# Side-chain requirements of a minibinder against FlgN

The target was the flagellar protein FlgN from an Oceanospirillaceae bacterium: MSTFDPQQLQTEFARTLLQAASDAQQLLATLTEEHQYLKDNNLEAFQNLQTRKQHDVQTIQLFEALRGQFCARMDIDPETPDFSPHLIPESQAVWQQLIAVLKQCDELHRTSDIYMRQRLENISKVLEVLQLNKPNTATNLYNKLGNSFTASQGRSLSKA

The starting design was a 63-residue minibinder: MSEDEKDEAKVKEILEKVKEAVEKGDPGFSEEDVIFVELLIPHLRKMMAHRKLLKVMGGDEDE

In silico complex, binder last:
């Protein structure tokens, strides 16, 4: 069989696609655990999960590279907005399943991202309060205005 | 600079301020806050591969 046999390429890609669907389910499970650890404020488990998450993402990166090779050999535009019609019917169903799972992954990652950014904003708000209430912040403001303030009131505000 | 570098730079700036607050013993922060902000940086960098595949589905926008 030549390496440019379209039927063989479709059969090999069908196996690659089944593996990708399985890998996407694994990524979804990992992201589900990740979000739960965020909700539970379990940063140790969240941190320990990151190695597994990286491996799961890498399996999706590998699939995208293999899809790119398949597209090149089949003369398919890899950026086509409708990839499914280029596949044999059995693979079309698996492709749709893969994309649905990856959409769930995206939604869950975005939900976790919102959660993390809200916590970051709360941290920033507390930092702002501390800077407004710090003696050093008040002192730095007075130092910037000291010439003008000293000329008008200088000795009336003494520090203990 | 790219948007990713700008977001990361902002998070790193916040990280430095949180570290300083914890070192000074400010009661609003703990080492957990430092760990959290450090973990946000790699989180911002993730998930690009699957979004390329979502574009191929013809996902026009997030509706």
């Amino acid at each position: 069989m030549s390496t440019f046999d379209p039927q063989q390429l479709q059969t090999e890609f069908a196996r690659t696609l089944l593996q990708a669907a399985s890998d996407a389910q694994q990524l979804l499970a990992t992201l589900t655990e990740e979000h739960q650890y965020l909700k539970d404020n379990n940063l140790e488990a969240f941190q320990n999960l990151q190695t597994r998450k990286q491996h799961d993402v890498q399996t999706i990166q590998l699939f995208e590279a293999l899809r790119g090779q398949f597209c090149a050999r089949m003369d398919i535009d890899p950026e086509t907005p409708d990839f499914s019609p280029h596949l044999i019917p059995e693979s079309q169903a698996v492709w749709q399943q893969l994309i649905a799972v990856l959409k769930q992954c995206d939604e869950l990652h975005r939900t976790s991202d919102i959660y993390m950014r809200q916590r970051l904003e709360n941290i920033s708000k507390v930092l702002e309060v501390l800077q407004l209430n710090k003696p050093n912040t008040a002192t730095n403001l007075y130092n910037k205005l000291g010439n003008s303030f000293t000329a008008s009131q200088g000795r009336s505000l003494s520090k203990a | 600079m790219s948007e990713d570098e700008k977001d990361e730079a902002k998070v790193k700036e916040i990280l430095e301020k949180v570290k300083e607050a914890v070192e000074k013993g400010d009661p609003g922060f703990s080492e957990e806050d430092v760990i959290f902000v450090e973990l946000l940086i790699p989180h911002l960098r993730k998930m690009m591969a699957h979004r390329k595949l979502l574009k191929v589905m013809g996902g026009d926008e997030d509706e």

The site lay along the target's helices. At one end, L120, I123, V126, L127 and L130 formed a hydrophobic surface, met by the binder's first helix, the following loop and the start of its second helix. That second helix continued past target L43 and M116, crossed a polar stretch containing D106, H109 and D113, and ended near W95, I99 and L102.

All structures and binding outcomes described here were computed, and none was measured. Each round introduced mutations into the baseline, the best design up to that point. Mutations always refer to the binder.

## Round 1: K52N

Binder K52, on the second helix, lay against target E64 and formed a salt bridge with it. Replacing it with asparagine left predicted affinity about the same, and the baseline was kept. N52 only grazed E64, which suggested that this charge pair contributed little, as is common when water competes for both partners.

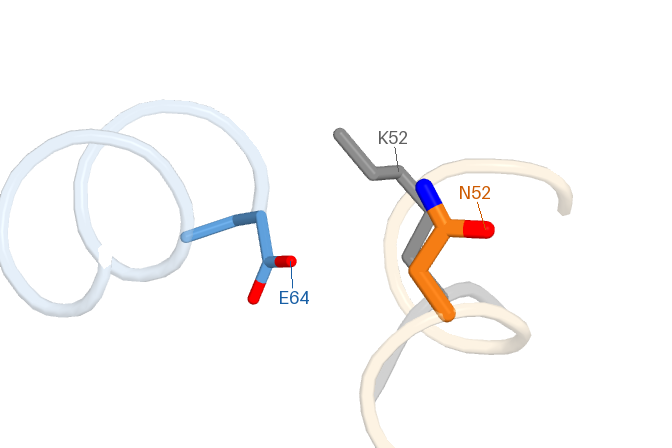
K52N beside target E64, with the old side chain in gray, the new one in orange and target residues in blue. Dashes in these pictures mark polar contacts in a single prediction; the text counts only contacts that most of the models share.

## Round 2: D7Y+V37W

Binder D7, on the first helix, just reached target R117, while V37, on the second, rested on target L120. The double mutant was predicted to bind far worse and was discarded. No reliable pose emerged. Tryptophan may have been too bulky for the space beside L120, but its effect could not be separated from that of the tyrosine.

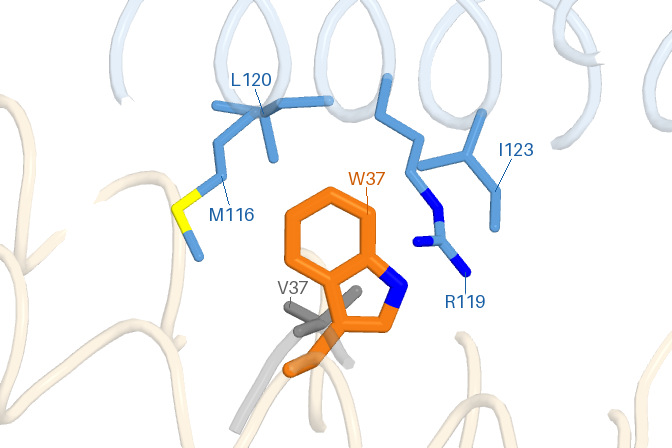
V37W with target M116, R119, L120 and I123.

## Round 3: H43N

Midway along the second helix, binder H43 contacted target H109, S112, D113 and M116 and hydrogen-bonded to D113. With asparagine there, predicted affinity fell, and the baseline stood. N43 retained the M116 contact and hydrogen-bonded to target K53 instead. A new polar partner apparently could not replace a ring that both filled the space and engaged D113.

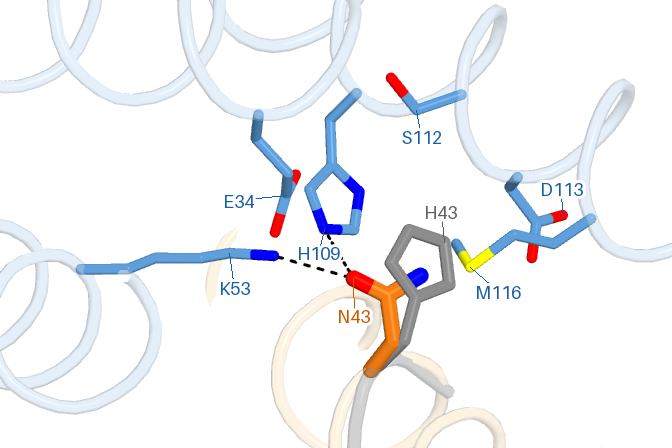
H43N among target K53, H109, S112, D113 and M116.

## Round 4: F29R

Binder F29, in the loop between the helices, covered target I123, V126, L127 and L130. The arginine variant scored below the baseline and was dropped. R29 reached I123 and V126 but lost both leucines. Its flexible, charged side chain was probably a poorer cover for this nonpolar patch than an aromatic ring.

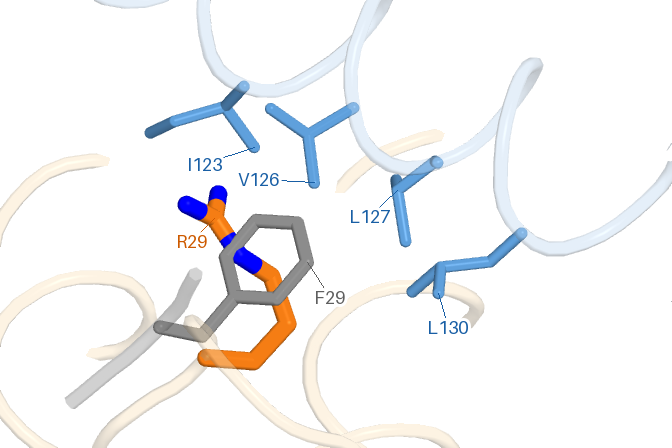
F29R against target I123, V126, L127 and L130.

## Round 5: H43S+A49T

This round paired another replacement of binder H43, the partner of target D113, with one at A49, which sat against target I60 and Q61. The combination was computed to be strongly unfavorable and was not kept. S43 merely brushed target F46, Q50 and M116, while T49 hydrogen-bonded to Q61. The binder shifted, and its F36 lost contact with target L120. Removing the histidine plausibly contributed, although threonine may have shared the blame.

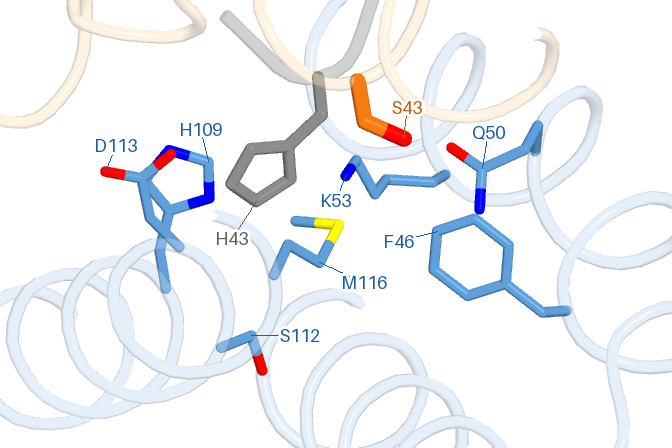
H43S with target F46, Q50, H109, D113 and M116.

## Round 6: E32T+H43T

Binder E32, early in the second helix, lay on target L43, and H43 still held its place against target H109, D113 and M116. With threonine at both positions, the design ranked lower and was set aside. In a shifted pose, T32 made only glancing contacts and T43 kept just M116. The result again fitted a need for histidine's reach, without isolating either mutation.

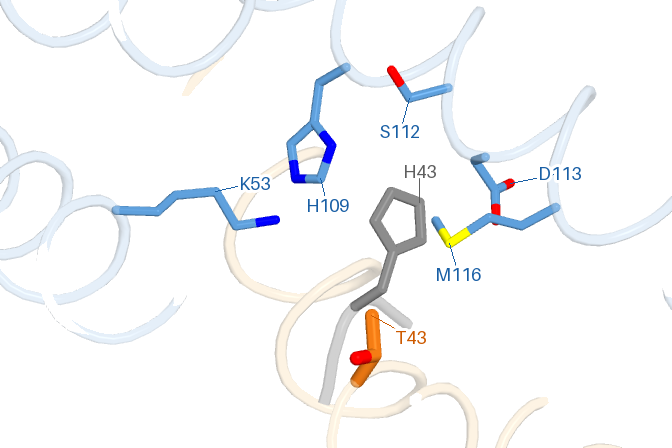
H43T near target H109, S112, D113 and M116.

## Round 7: F36Q

Binder F36 was surrounded by target L43, M116, R119, L120 and I123. Predicted affinity fell sharply with glutamine, so phenylalanine stayed. The mutant had no dependable pose from which to read new contacts. F36 probably served as a hydrophobic anchor, a role poorly suited to an amide that must shed water to be buried.

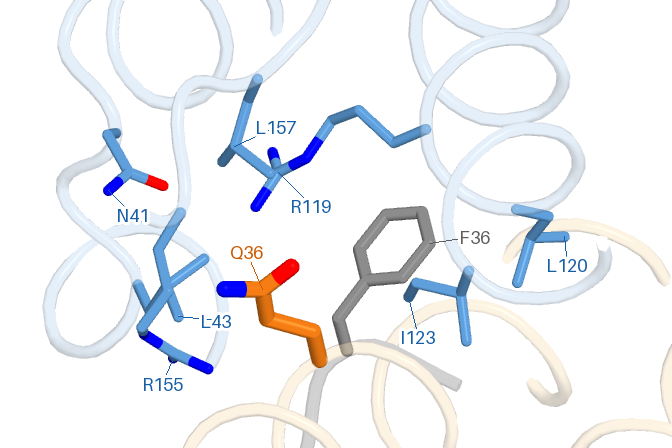
F36Q with target L43, R119, L120 and I123.

## Round 8: D33Y

Binder D33, a helical turn before F36, formed a salt bridge with target R119. The tyrosine variant was predicted to bind worse and was rejected. Y33 leaned on target I123, but the salt bridge disappeared, as did the contact between binder F36 and target L120. The cost may have come from the lost charge or from the larger ring disturbing the neighboring anchor.

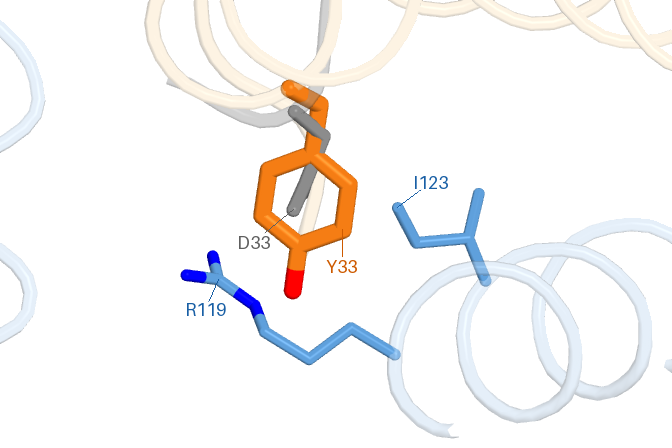
D33Y beside target R119 and I123.

## Round 9: H43S+K52E

These mutations replaced the binder's hydrogen-bond partner for target D113 and reversed the charge facing target E64. The design scored far below the baseline, which remained in place. The pose moved, S43 again made only faint contacts, and E52 had no stable partner. Since the salt bridge had seemed dispensable in round 1, the likelier causes were the missing histidine, repulsion from E64, or both.

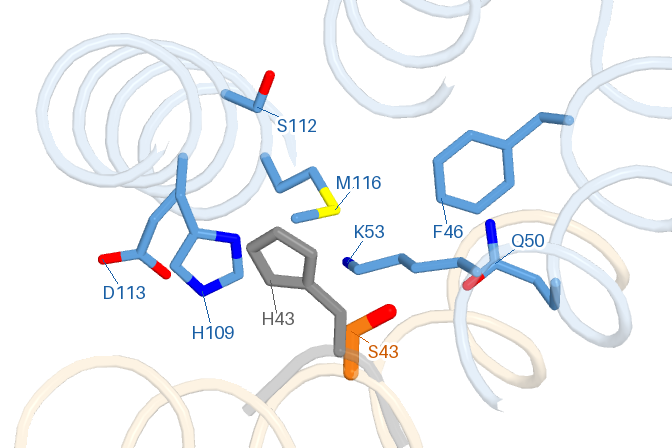
H43S among target F46, Q50, H109, D113 and M116.

## Round 10: M47Y+V56S

Binder M47 contacted target L31, C105 and H109, and V56, near the end of the second helix, touched target F83 and W95. Predicted affinity rose, and the double mutant became the baseline. In a shifted pose, Y47 lay along target H109, R110 and D113, while S56 hydrogen-bonded to target E64 and made a backbone hydrogen bond with R67. Binder L53 also gained target I60 and Q61, and M57 gained F63. The polar side chains may have favored a better seating of the helix, though neither could be credited alone.

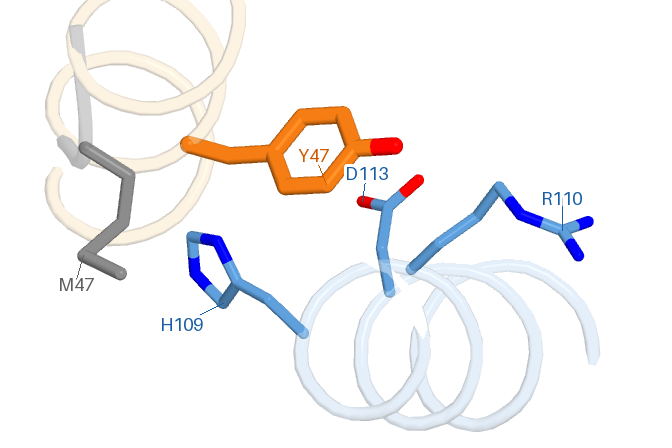
M47Y with target H109, R110 and D113, the old binder superimposed on the new pose.

## Round 11: Y47D+S56Q

Both new residues were changed again: Y47, which lay over target H109, R110 and D113, and S56, which bonded to target E64 and R67. This pair was computed to be unfavorable, so tyrosine and serine were retained. D47 found no lasting contact, Q56 hardly reached E64, and binder H43 lost its hydrogen bond to D113. A short acid probably suited the neighborhood of D113 poorly, but the lost serine bonds could also have mattered.

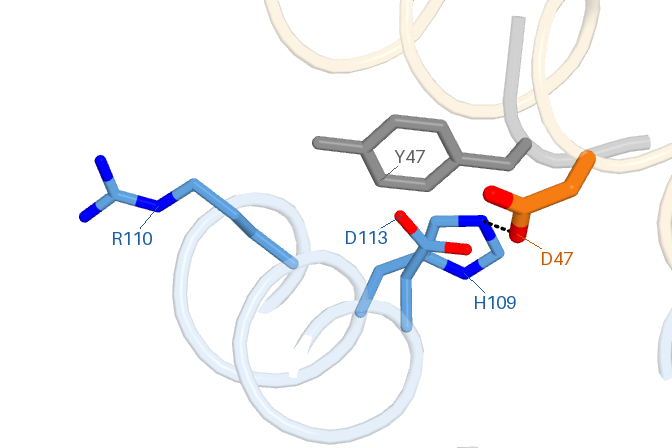
Y47D near target H109, R110 and D113.

## Round 12: I35M+L54I

Binder I35 rested on target L43, and binder L54 on target L102 and D106. The mutant ranked about level with the baseline and was not adopted. M35 kept L43 and added target E44, while I54 preserved both of leucine's contacts. These positions appeared to tolerate similar hydrophobic side chains, at least in combination.

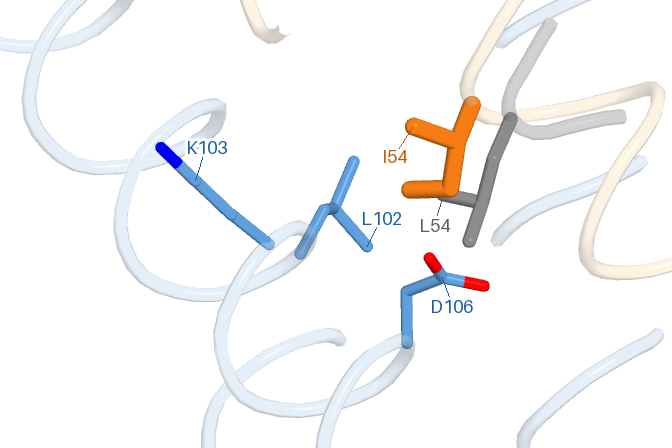
L54I against target L102, K103 and D106.

## Round 13: Y47K

Binder Y47, still lying along target H109, R110 and D113, was now changed alone. With lysine, the design was predicted to bind better, and it became the new baseline. K47 contacted H109 and formed a salt bridge with D113, while binder K46 gained a hydrogen bond to target Q54. Lysine's long chain probably preserved packing while delivering a complementary charge, outweighing any repulsion from nearby target R117.

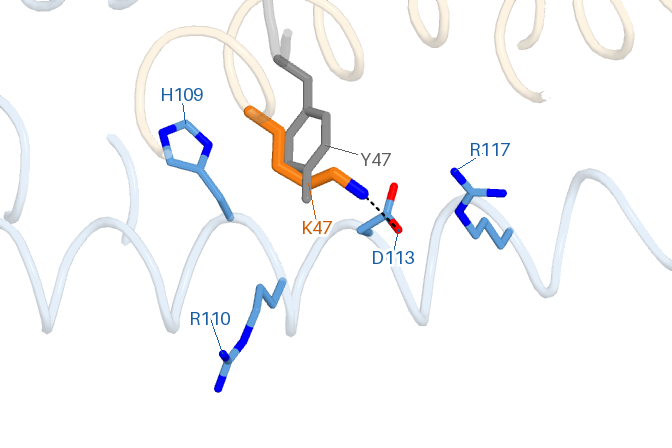
Y47K with target H109, R110, D113 and R117.

## Round 14: E32K+L53Y

In this baseline, binder E32 touched target L43, and binder L53 lay against target I60 and E64. Predicted affinity fell steeply, and neither mutation was carried forward. K32 only skimmed target N41, L43 and R119. Y53 added target F63 and L102, but binder H43 no longer packed against D113, and binder K46 lost target Q54. The larger ring may have unsettled the helix, or the reversed charge may have been unwelcome near R119.

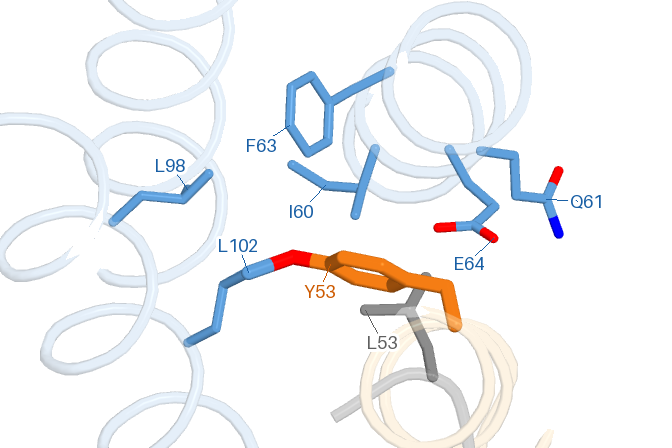
L53Y among target I60, F63, E64 and L102.

## Round 15: R51H

Binder R51 formed a salt bridge with target D106, close to the like charge of target R110. The histidine variant ranked far lower, leaving the baseline unchanged. H51 held no consistent target contact, and the bond from binder K46 to target Q54 also vanished. Shorter and mostly uncharged, histidine presumably could not sustain the pairing with D106.

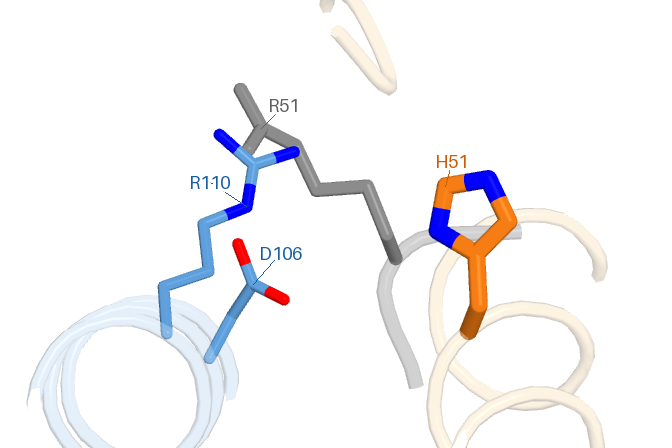
R51H beside target D106 and R110.

## Round 16: D7R

Binder D7, on the first helix, now formed a salt bridge with target R117. Reversing its charge made no clear difference to predicted affinity, and aspartate was kept. R7 paired with target D113 instead and lay against the like-charged R117. One charge pair seemed to have been traded for another with little net effect.

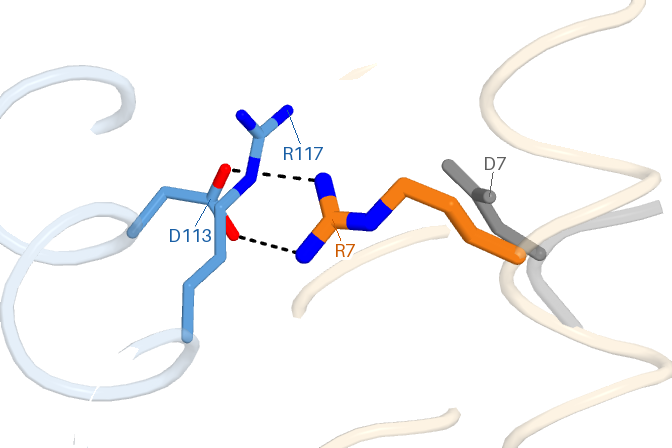
D7R with target D113 and R117.

## The best design and the preferences of the site

The best design was the baseline established in round 13: MSEDEKDEAKVKEILEKVKEAVEKGDPGFSEEDVIFVELLIPHLRKKMAHRKLLKSMGGDEDE

It differed from the start by M47K+V56S, ranked higher, and had a confidently modelled interface.

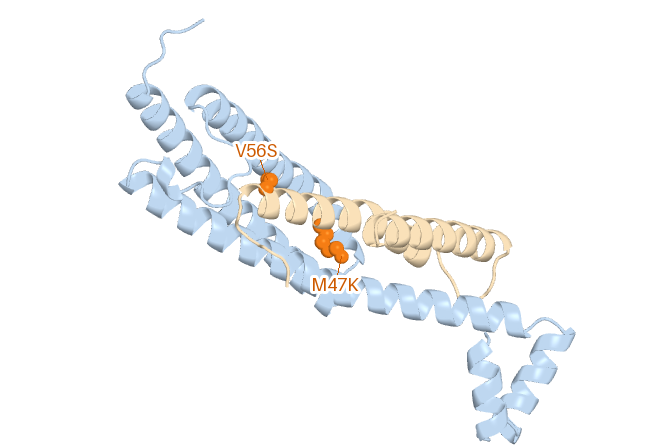
The final complex, with the target in pale blue, the binder in pale orange and side chains that differ from the start as orange spheres.

The predictions favored aromatic side chains on the target's hydrophobic surface: binder F36 among L43, M116, L120 and I123, and F29 over V126, L127 and L130. Polar replacements lowered predicted affinity at both, especially at position 36. Binder L39, L40 and M57 supplied further nonpolar packing but were never varied.

Along the polar stretch, the predictions favored histidine at binder position 43 and lysine at 47, both engaging target D113, and arginine at 51 for target D106. Serine at 56 bonded to target E64, although its benefit was never isolated. Salt bridges were not equally valuable, since those from binder positions 7 and 52 could be exchanged or lost with little computed effect.

The predictions argued against smaller polar residues at binder position 43, histidine at 51 and tyrosine at 33. Bulky rings at 37 and 53 and an acid at 47 also warranted caution, though each was tested only alongside another mutation.